# A minibinder against a YdhG-like protein

The binder covers a patch of β-strands and surrounding loops on a YdhG-like domain-containing protein from Bacillota. The strands present a mix of aromatic, polar and small side chains, while the loops add charged groups and exposed backbone.

Target sequence: MMKTEFKSVDQYIENCPPEQQAVLREVRKIIHDTIPEAQEKISYDMPTFELFGGNVIHFAANKAHLGIYPGAAAIVAFAEKLSVYKTTKGAIQIPYTEPLPKQLIEEITEFCAHEREEKYKNKKR

Starting binder, a helical protein of 69 residues: SKYPKEDVERLNKILKEDADARYLFMKATEAAEKLGKLDEFMAKAMALAGAGGTSEEHKALFTKMIDLQ

This is the structural model for those sequences.
């Protein structure tokens, strides 16, 4: 279960129920390995990956599912591959009873990182 | 505060217990600020909380605000 003020992703995961910790470490590793240059932080009490001073992607534990929050553009871009999951505006729900879709998470993370980089370049012009 | 304490507490409980709702609330707040509708949005969110709105009903409200952008 989530706490209201965490200083690090390690602290966040350690304060989640033990049965959720393995999947949280797994998604953290998938995202980290995809964008190893990103910084980790906590934003809105959620683990967050940051590039160019802006948020790339979030994840969080809910009661019955892992939440991944790549933002609305990614949900639209990956709509067909995401059809087997419940989604809301900007959020993907992956039940704890299902394995993580590693390749799909890698692809979404790359999309979000590219989007963040493009926003950074356009703001500097 | 501007809103009944009990309504604020109900909304905060939803946001603490549902990370999907929390994410959508923050995005909805950002959208409402850009559109100059923050007071209207907050009033609707508090009224729904005070009426016993579920997390799903709140997520629907937040999504509607985001979609106005």
């Amino acid at each position: 279960m989530m706490k209201t003020e965490f200083k690090s992703v390690d602290q966040y995961i350690e304060n989640c129920p033990p049965e959720q910790q393995a999947v949280l470490r797994e998604v953290r590793k998938i995202i980290h390995d995809t964008i190893p240059e990103a910084q980790e932080k906590i934003s809105y009490d959620m683990p967050t990956f940051e590039l160019f001073g802006g948020n790339v992607i979030h994840f969080a534990a809910n009661k019955a599912h892992l939440g991944i929050y790549p933002g609305a553009a990614a949900i639209v871009a990956f709509a067909e591959k995401l059809s087997v999951y419940k989604t809301t505006k900007g959020a993907i729900q992956i039940p704890y009873t299902e394995p993580l879709p590693k390749q799909l998470i890698e692809e979404i993370t790359e999309f979000c990182a590219h989007e963040r980089e493009e926003k950074y370049k356009n703001k500097k012009r | 505060s501007k809103y009944p304490k009990e309504d604020v507490e109900r909304l905060n409980k939803i946001l603490k217990e549902d990370a999907d709702a929390r994410y959508l609330f923050m995005k909805a707040t950002e959208a409402a600020e850009k559109l100059g509708k923050l007071d209207e949005f907050m009033a609707k969110a508090m009224a729904l909380a005070g009426a016993g709105g579920t997390s799903e009903e709140h997520k629907a409200l937040f999504t509607k605000m985001i979609d106005l952008q």

All structures and binding effects described here come from computation, and none from measurement.

At the start, most contacts come from the binder's helix 2. Its Asp20 hydrogen-bonds to target Asn62, His65, Tyr69 and Gln93, and its Tyr23 lies against target Met46, His58, Tyr69 and Gly90. Binder Arg22, Met26 and Glu30 meet target Tyr44, while binder Leu24 and helix 4 meet target Lys89.

Every edit is made in the binder. Each design is built on the running best and compared with it, and its edits are carried forward only if it scores higher.

## Helix 4 and target Lys89

What does Asp67→Glu do in helix 4?

Prediction: The edit is predicted to improve binding, and this design becomes the running best. Asp67 forms a salt bridge with target Lys89, whereas Glu67, with the same charge and one more methylene, only grazes it. Elsewhere, binder Phe25 comes to rest on target Met1. That contact may help, but the contacts at position 67 do not explain the gain.

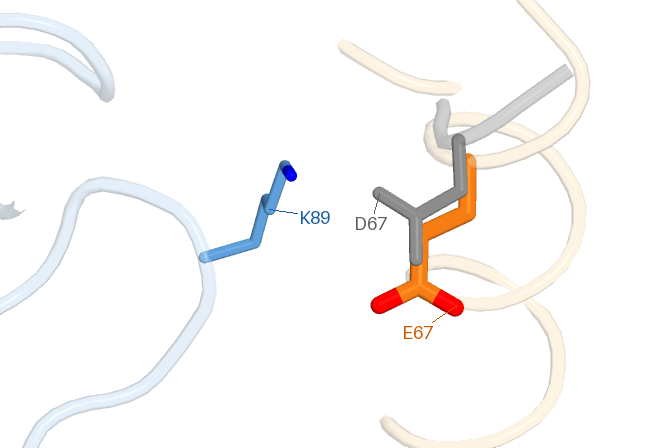
Asp67→Glu beside target Lys89, with the old side chain in gray, the new one in orange and the target in blue. These views use one predicted model apiece and draw its polar contacts as dashes; some don't hold up in repeat predictions, and the text doesn't count them.

How does Lys64→Glu, in the same helix, compare?

Prediction: The modelled interaction gets weaker, so Lys64 stays. The edit reverses a charge, but neither side chain keeps up a contact with the target, and the interface offers no direct explanation.

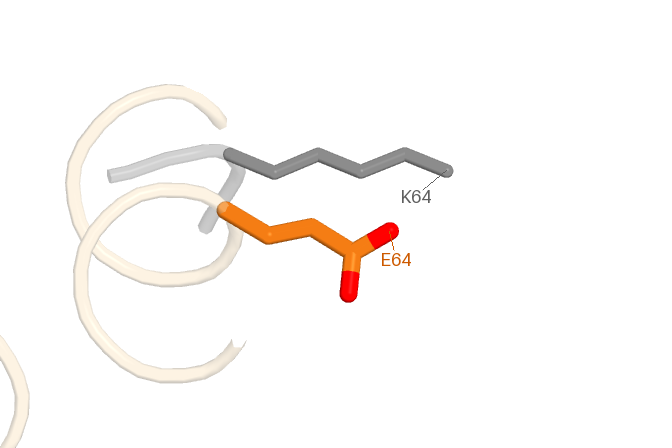
Lys64→Glu, with no target residue near enough to be drawn.

## Helices 1 and 2 and the loop between them

What follows from Lys16→Val + Asp20→Arg?

Prediction: This design scores far below the running best, and the model cannot place it reliably on the target. Lys16, in helix 1, had only brushed target Glu5. Asp20 had hydrogen-bonded to target Asn62, His65, Tyr69 and Gln93, and a long, positive arginine is probably a poor substitute for a compact carboxylate there. Because the edits come together, however, neither can be blamed alone.

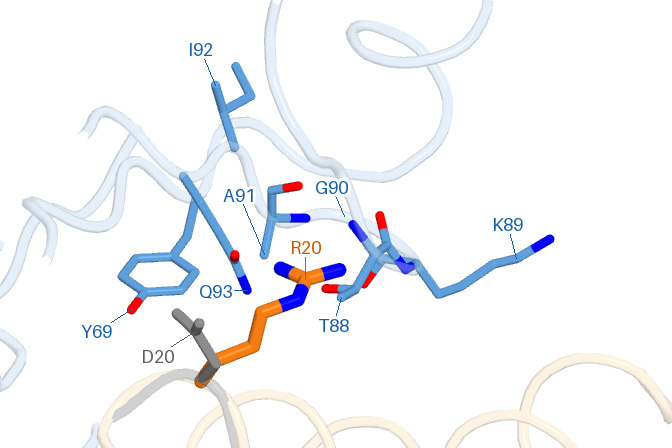
Asp20→Arg, laid onto the earlier design's pose, near target Tyr69, Lys89 and Gln93.

What is the effect of Leu15→Ala in helix 1?

Prediction: It is predicted to impair binding severely. Leu15 rests against target Met2, a pairing of two hydrophobic side chains. Alanine makes no lasting contact, the binder shifts, and binder Arg22 also loses its hold on Met2. The bulk of leucine seems to help seat this edge of the interface.

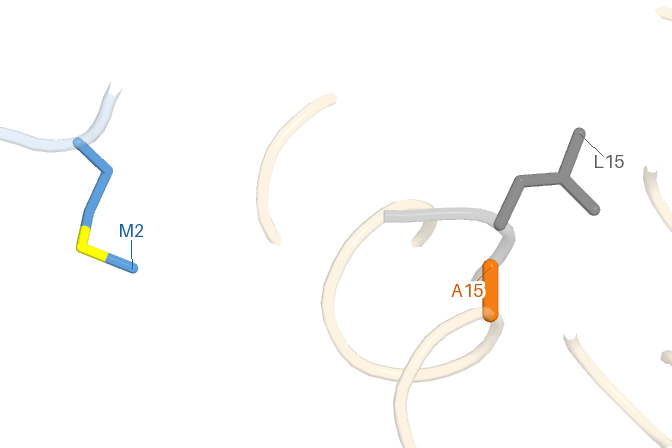
Leu15→Ala next to target Met2.

And Lys16→Phe, one residue along?

Prediction: The modelled interaction becomes much weaker. In place of lysine's light touch on target Glu5, Phe16 lies against target Met2, Gln20, Ala61, Asn62 and Lys63, and forms a backbone-to-backbone hydrogen bond with Lys63. These contacts belong to a different pose, so they are not simply additions to the old interface. A well-surrounded side chain can be part of a poorer complex.

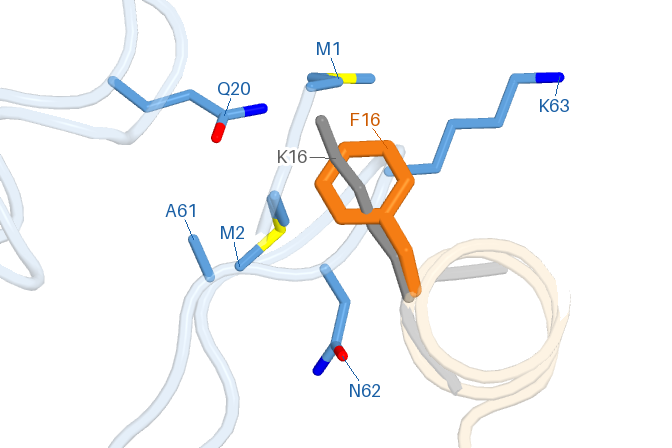
Lys16→Phe, with the old binder laid onto the new pose, among target Met2, Gln20, Ala61, Asn62 and Lys63.

How does the binder respond to Arg22→Gln in helix 2?

Prediction: It scores far below the running best, with no dependable placement on the target. Arg22 had lain against target Met2 and Asp45 while hydrogen-bonding to the backbone of target Tyr44 and Asp45. Glutamine can also donate hydrogen bonds, but it is shorter and uncharged, and plausibly cannot do both jobs.

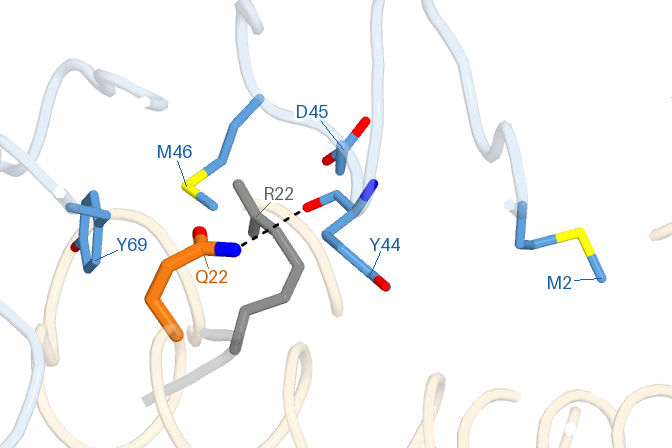
Arg22→Gln near target Met2, Tyr44, Asp45 and Met46.

What happens with Lys16→His?

Prediction: A large loss of binding is predicted, and the model settles on no trustworthy pose. The faint contact between Lys16 and target Glu5 is too little to explain this. Valine, phenylalanine and histidine all lack lysine's flexibility and full positive charge, so either property may matter, although valine is seen only alongside another edit.

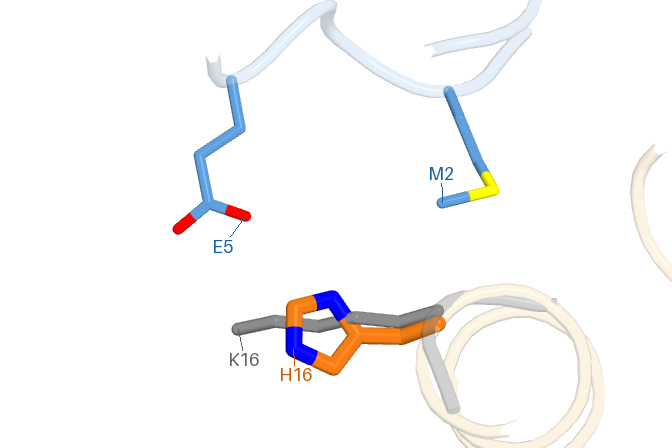
Lys16→His, laid onto the earlier design's pose, near target Met2 and Glu5.

Where does Asp18→Thr + Arg22→Tyr leave the design?

Prediction: It lands far below the running best. In the loop, Thr18 skims target Asn62 just as Asp18 does. Tyr22 sits against target Met2, Tyr44 and Asp45 but lacks arginine's hydrogen bonds to the backbone. Binder Lys16, Tyr23 and Lys27 gain contact with target Met2, Met46 and Tyr44 respectively, while binder Phe25 leaves target Met1. The missing hydrogen bonds are a likely cause, though the edits are not separated.

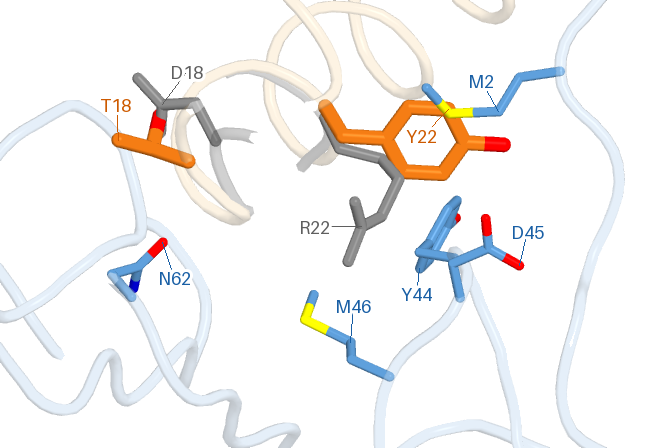
Arg22→Tyr and Asp18→Thr, with target Met2, Tyr44, Asp45, Met46 and Asn62.

## Around target Thr88

What does Gly53→Ala + Lys59→Gln bring?

Prediction: The modelled interaction gets stronger, and both edits join Glu67 in the running best. Loop position 53 stays clear of the target with either residue. In helix 4, Lys59 has no lasting contact, while Gln59 just reaches target Thr88. Binder Glu67 now forms a salt bridge with target Lys89, and binder Lys27 settles against target Tyr44. Alanine may stiffen the loop, and removing a positive charge may ease the approach to Lys89, but the credit cannot be divided.

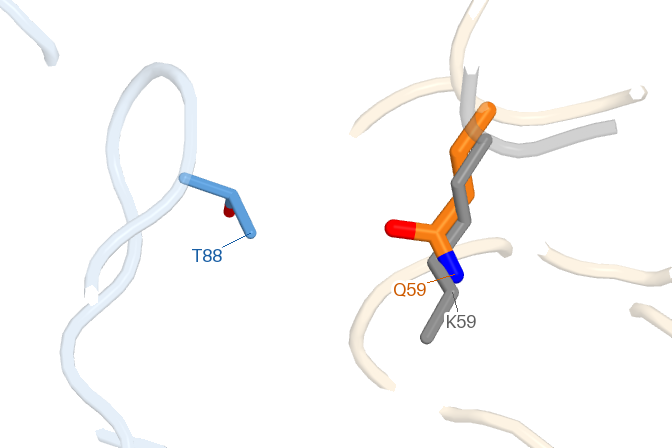
Lys59→Gln beside target Thr88.

## Around target Met2 and Asn62

How does Arg22→Ala fare on this background?

Prediction: The edit is predicted to impair binding greatly. Alanine keeps neither arginine's contacts with target Met2 and Asp45 nor its hydrogen bonds to the backbone of target Tyr44 and Asp45. The pose moves, and binder Leu15 comes away from Met2. This mirrors Leu15→Ala and suggests that binder positions 15 and 22 support each other.

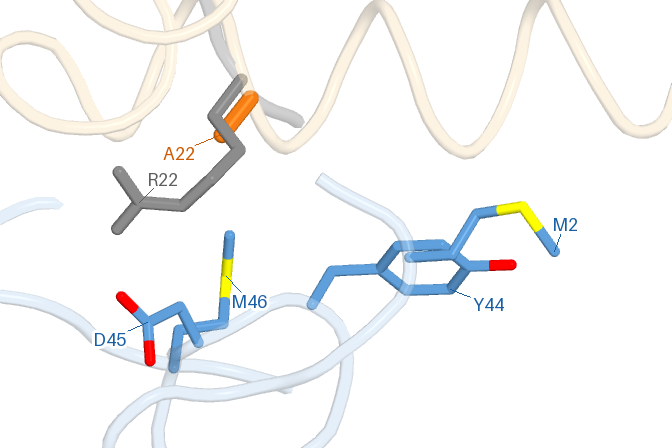
Arg22→Ala near target Met2, Tyr44, Asp45 and Met46.

What about Ala19→Val + Arg22→Gln, both in helix 2?

Prediction: The pair scores far below the running best. Val19 keeps alanine's backbone hydrogen bond to target Asn62 and adds contact with target Ala60, Asn62 and Tyr69. Gln22 bonds to the backbone of target Tyr44 but loses Asp45 and Met2. Binder Asp20 gains contact with target Ala91, while binder Tyr23 and Leu24 part from target His58 and Lys89. Arg22→Gln alone is very costly on the earlier background, so it could account for this result, leaving valine's own effect unknown.

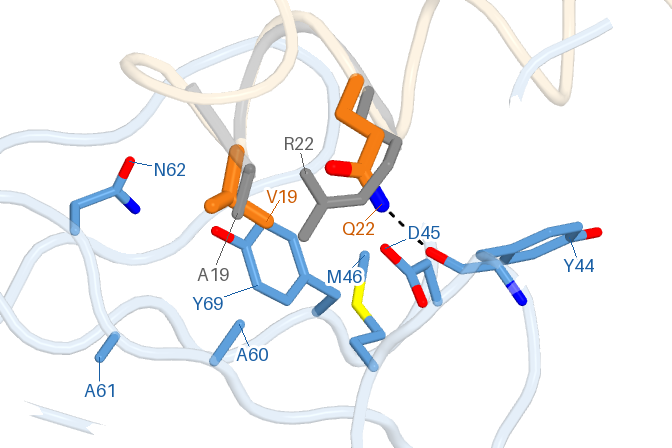
Ala19→Val and Arg22→Gln, with target Tyr44, Asp45, Ala60, Asn62 and Tyr69.

What does Leu15→Ile change?

Prediction: Predicted binding is essentially unchanged, and Leu15 is retained. Isoleucine rests against target Met2 as leucine does. Set beside the alanine result, this suggests that hydrophobic bulk matters more here than where the side chain branches.

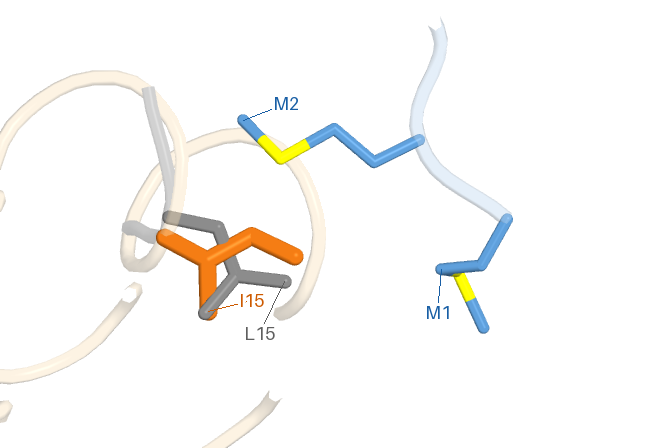
Leu15→Ile next to target Met1 and Met2.

How does Asp18→Pro act in the loop before helix 2?

Prediction: The modelled interaction weakens. Pro18 presses on target Asn62, which Asp18 only skims, and binder Glu17 now touches target Lys63 and hydrogen-bonds to its backbone. Binder Lys27, meanwhile, loses contact with target Tyr44. Proline restricts the backbone and removes a negative charge, either of which might outweigh the new contacts.

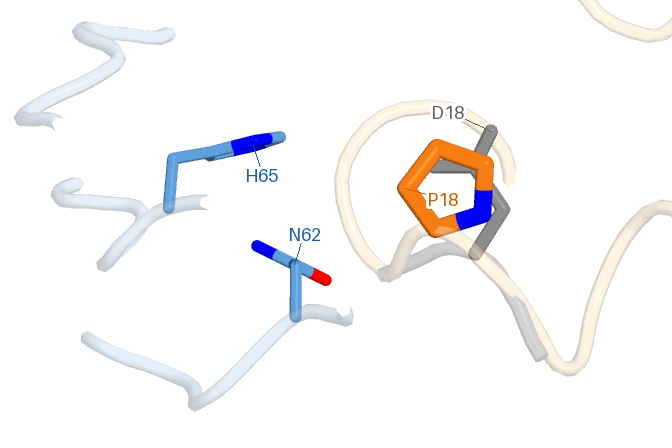
Asp18→Pro near target Asn62 and His65.

## Helix 4 and the end of helix 2

What does Lys64→Glu do with Ala53 and Gln59 in place?

Prediction: Here it is predicted to improve binding, and Glu64 enters the running best. As before, neither lysine nor glutamate holds a contact with the target, so contacts do not explain the result. The same edit scores lower without Ala53 and Gln59. Its effect may depend on the other charges along helix 4, or the reversal may reflect variability in the predictions.

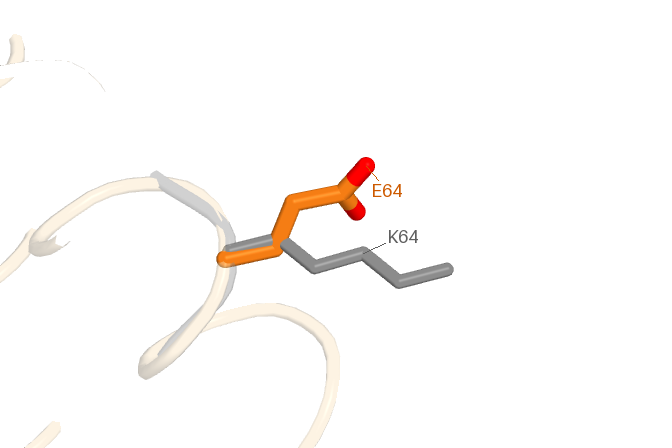
Lys64→Glu, with no target residue within drawing range.

What comes of Glu30→Asp in helix 2?

Prediction: The design falls far below the running best. Glu30 hydrogen-bonds to target Tyr44, whereas Asp30 makes no sustained contact. The charge is the same, so the likely problem is reach: with one methylene fewer, the carboxylate appears to stop short of its partner.

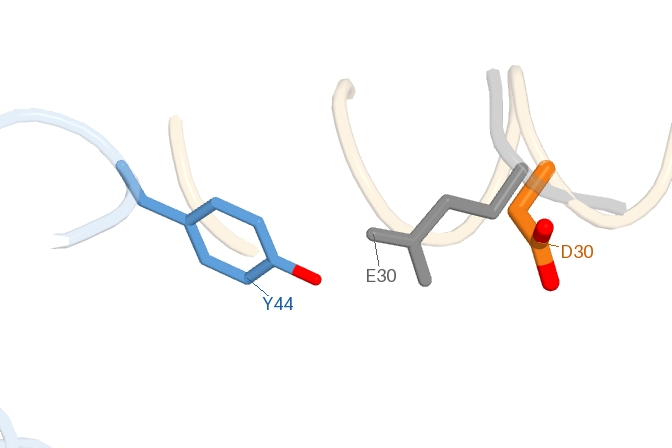
Glu30→Asp beside target Tyr44.

How does Lys27→Val + Thr29→Val, in the same helix, compare?

Prediction: It scores about level with the running best and is not carried forward. Lys27 lies against target Tyr44, which the shorter Val27 scarcely reaches. Position 29 makes no lasting contact as threonine or valine. Unless the edits offset each other, the Lys27 contact seems to contribute little.

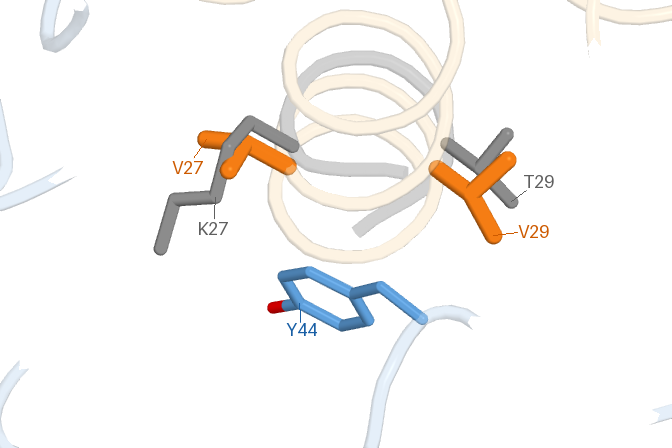
Lys27→Val and Thr29→Val, with target Tyr44.

## The whole interface

The best design overall carries Gly53→Ala + Lys59→Gln + Lys64→Glu + Asp67→Glu. It scores far above the starting binder, and its interface is predicted with confidence. All the retained edits lie outside helices 1 and 2.

Final binder: SKYPKEDVERLNKILKEDADARYLFMKATEAAEKLGKLDEFMAKAMALAGAGATSEEHQALFTEMIELQ

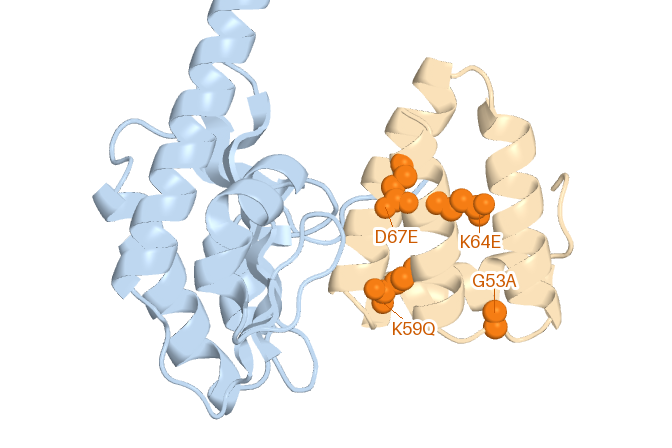
The final complex, with the target in pale blue, the binder in pale orange and the side chains that differ from the start as orange spheres.

The predictions favor a binder that keeps helix 2 closely fitted to the target. Binder position 22 does best as arginine, which reaches target Met2 and hydrogen-bonds to the backbone of target Tyr44 and Asp45. Position 15 calls for a bulky aliphatic residue, leucine or isoleucine, against target Met2, and position 30 for glutamate's reach to target Tyr44. Lysine is the preferred residue tried at 16, despite its faint contact.

Binder Asp20 sits at the centre of the modelled hydrogen-bond network with target Asn62, His65, Tyr69 and Gln93, though it is never edited alone. Binder Tyr23, Leu24, Met26 and Ile66 supply aromatic and hydrophobic contacts, and alternatives to them are untested. Near target Lys89, the predictions favor Glu67 and a less positive helix 4, with the benefit of Glu64 seen only alongside Ala53 and Gln59.

The predictions argue against shortening the side chains at binder positions 15, 22 or 30, putting a ring at 16, or placing proline at 18. They also give little reason to pursue new contacts at the cost of the existing pose or its hydrogen bonds.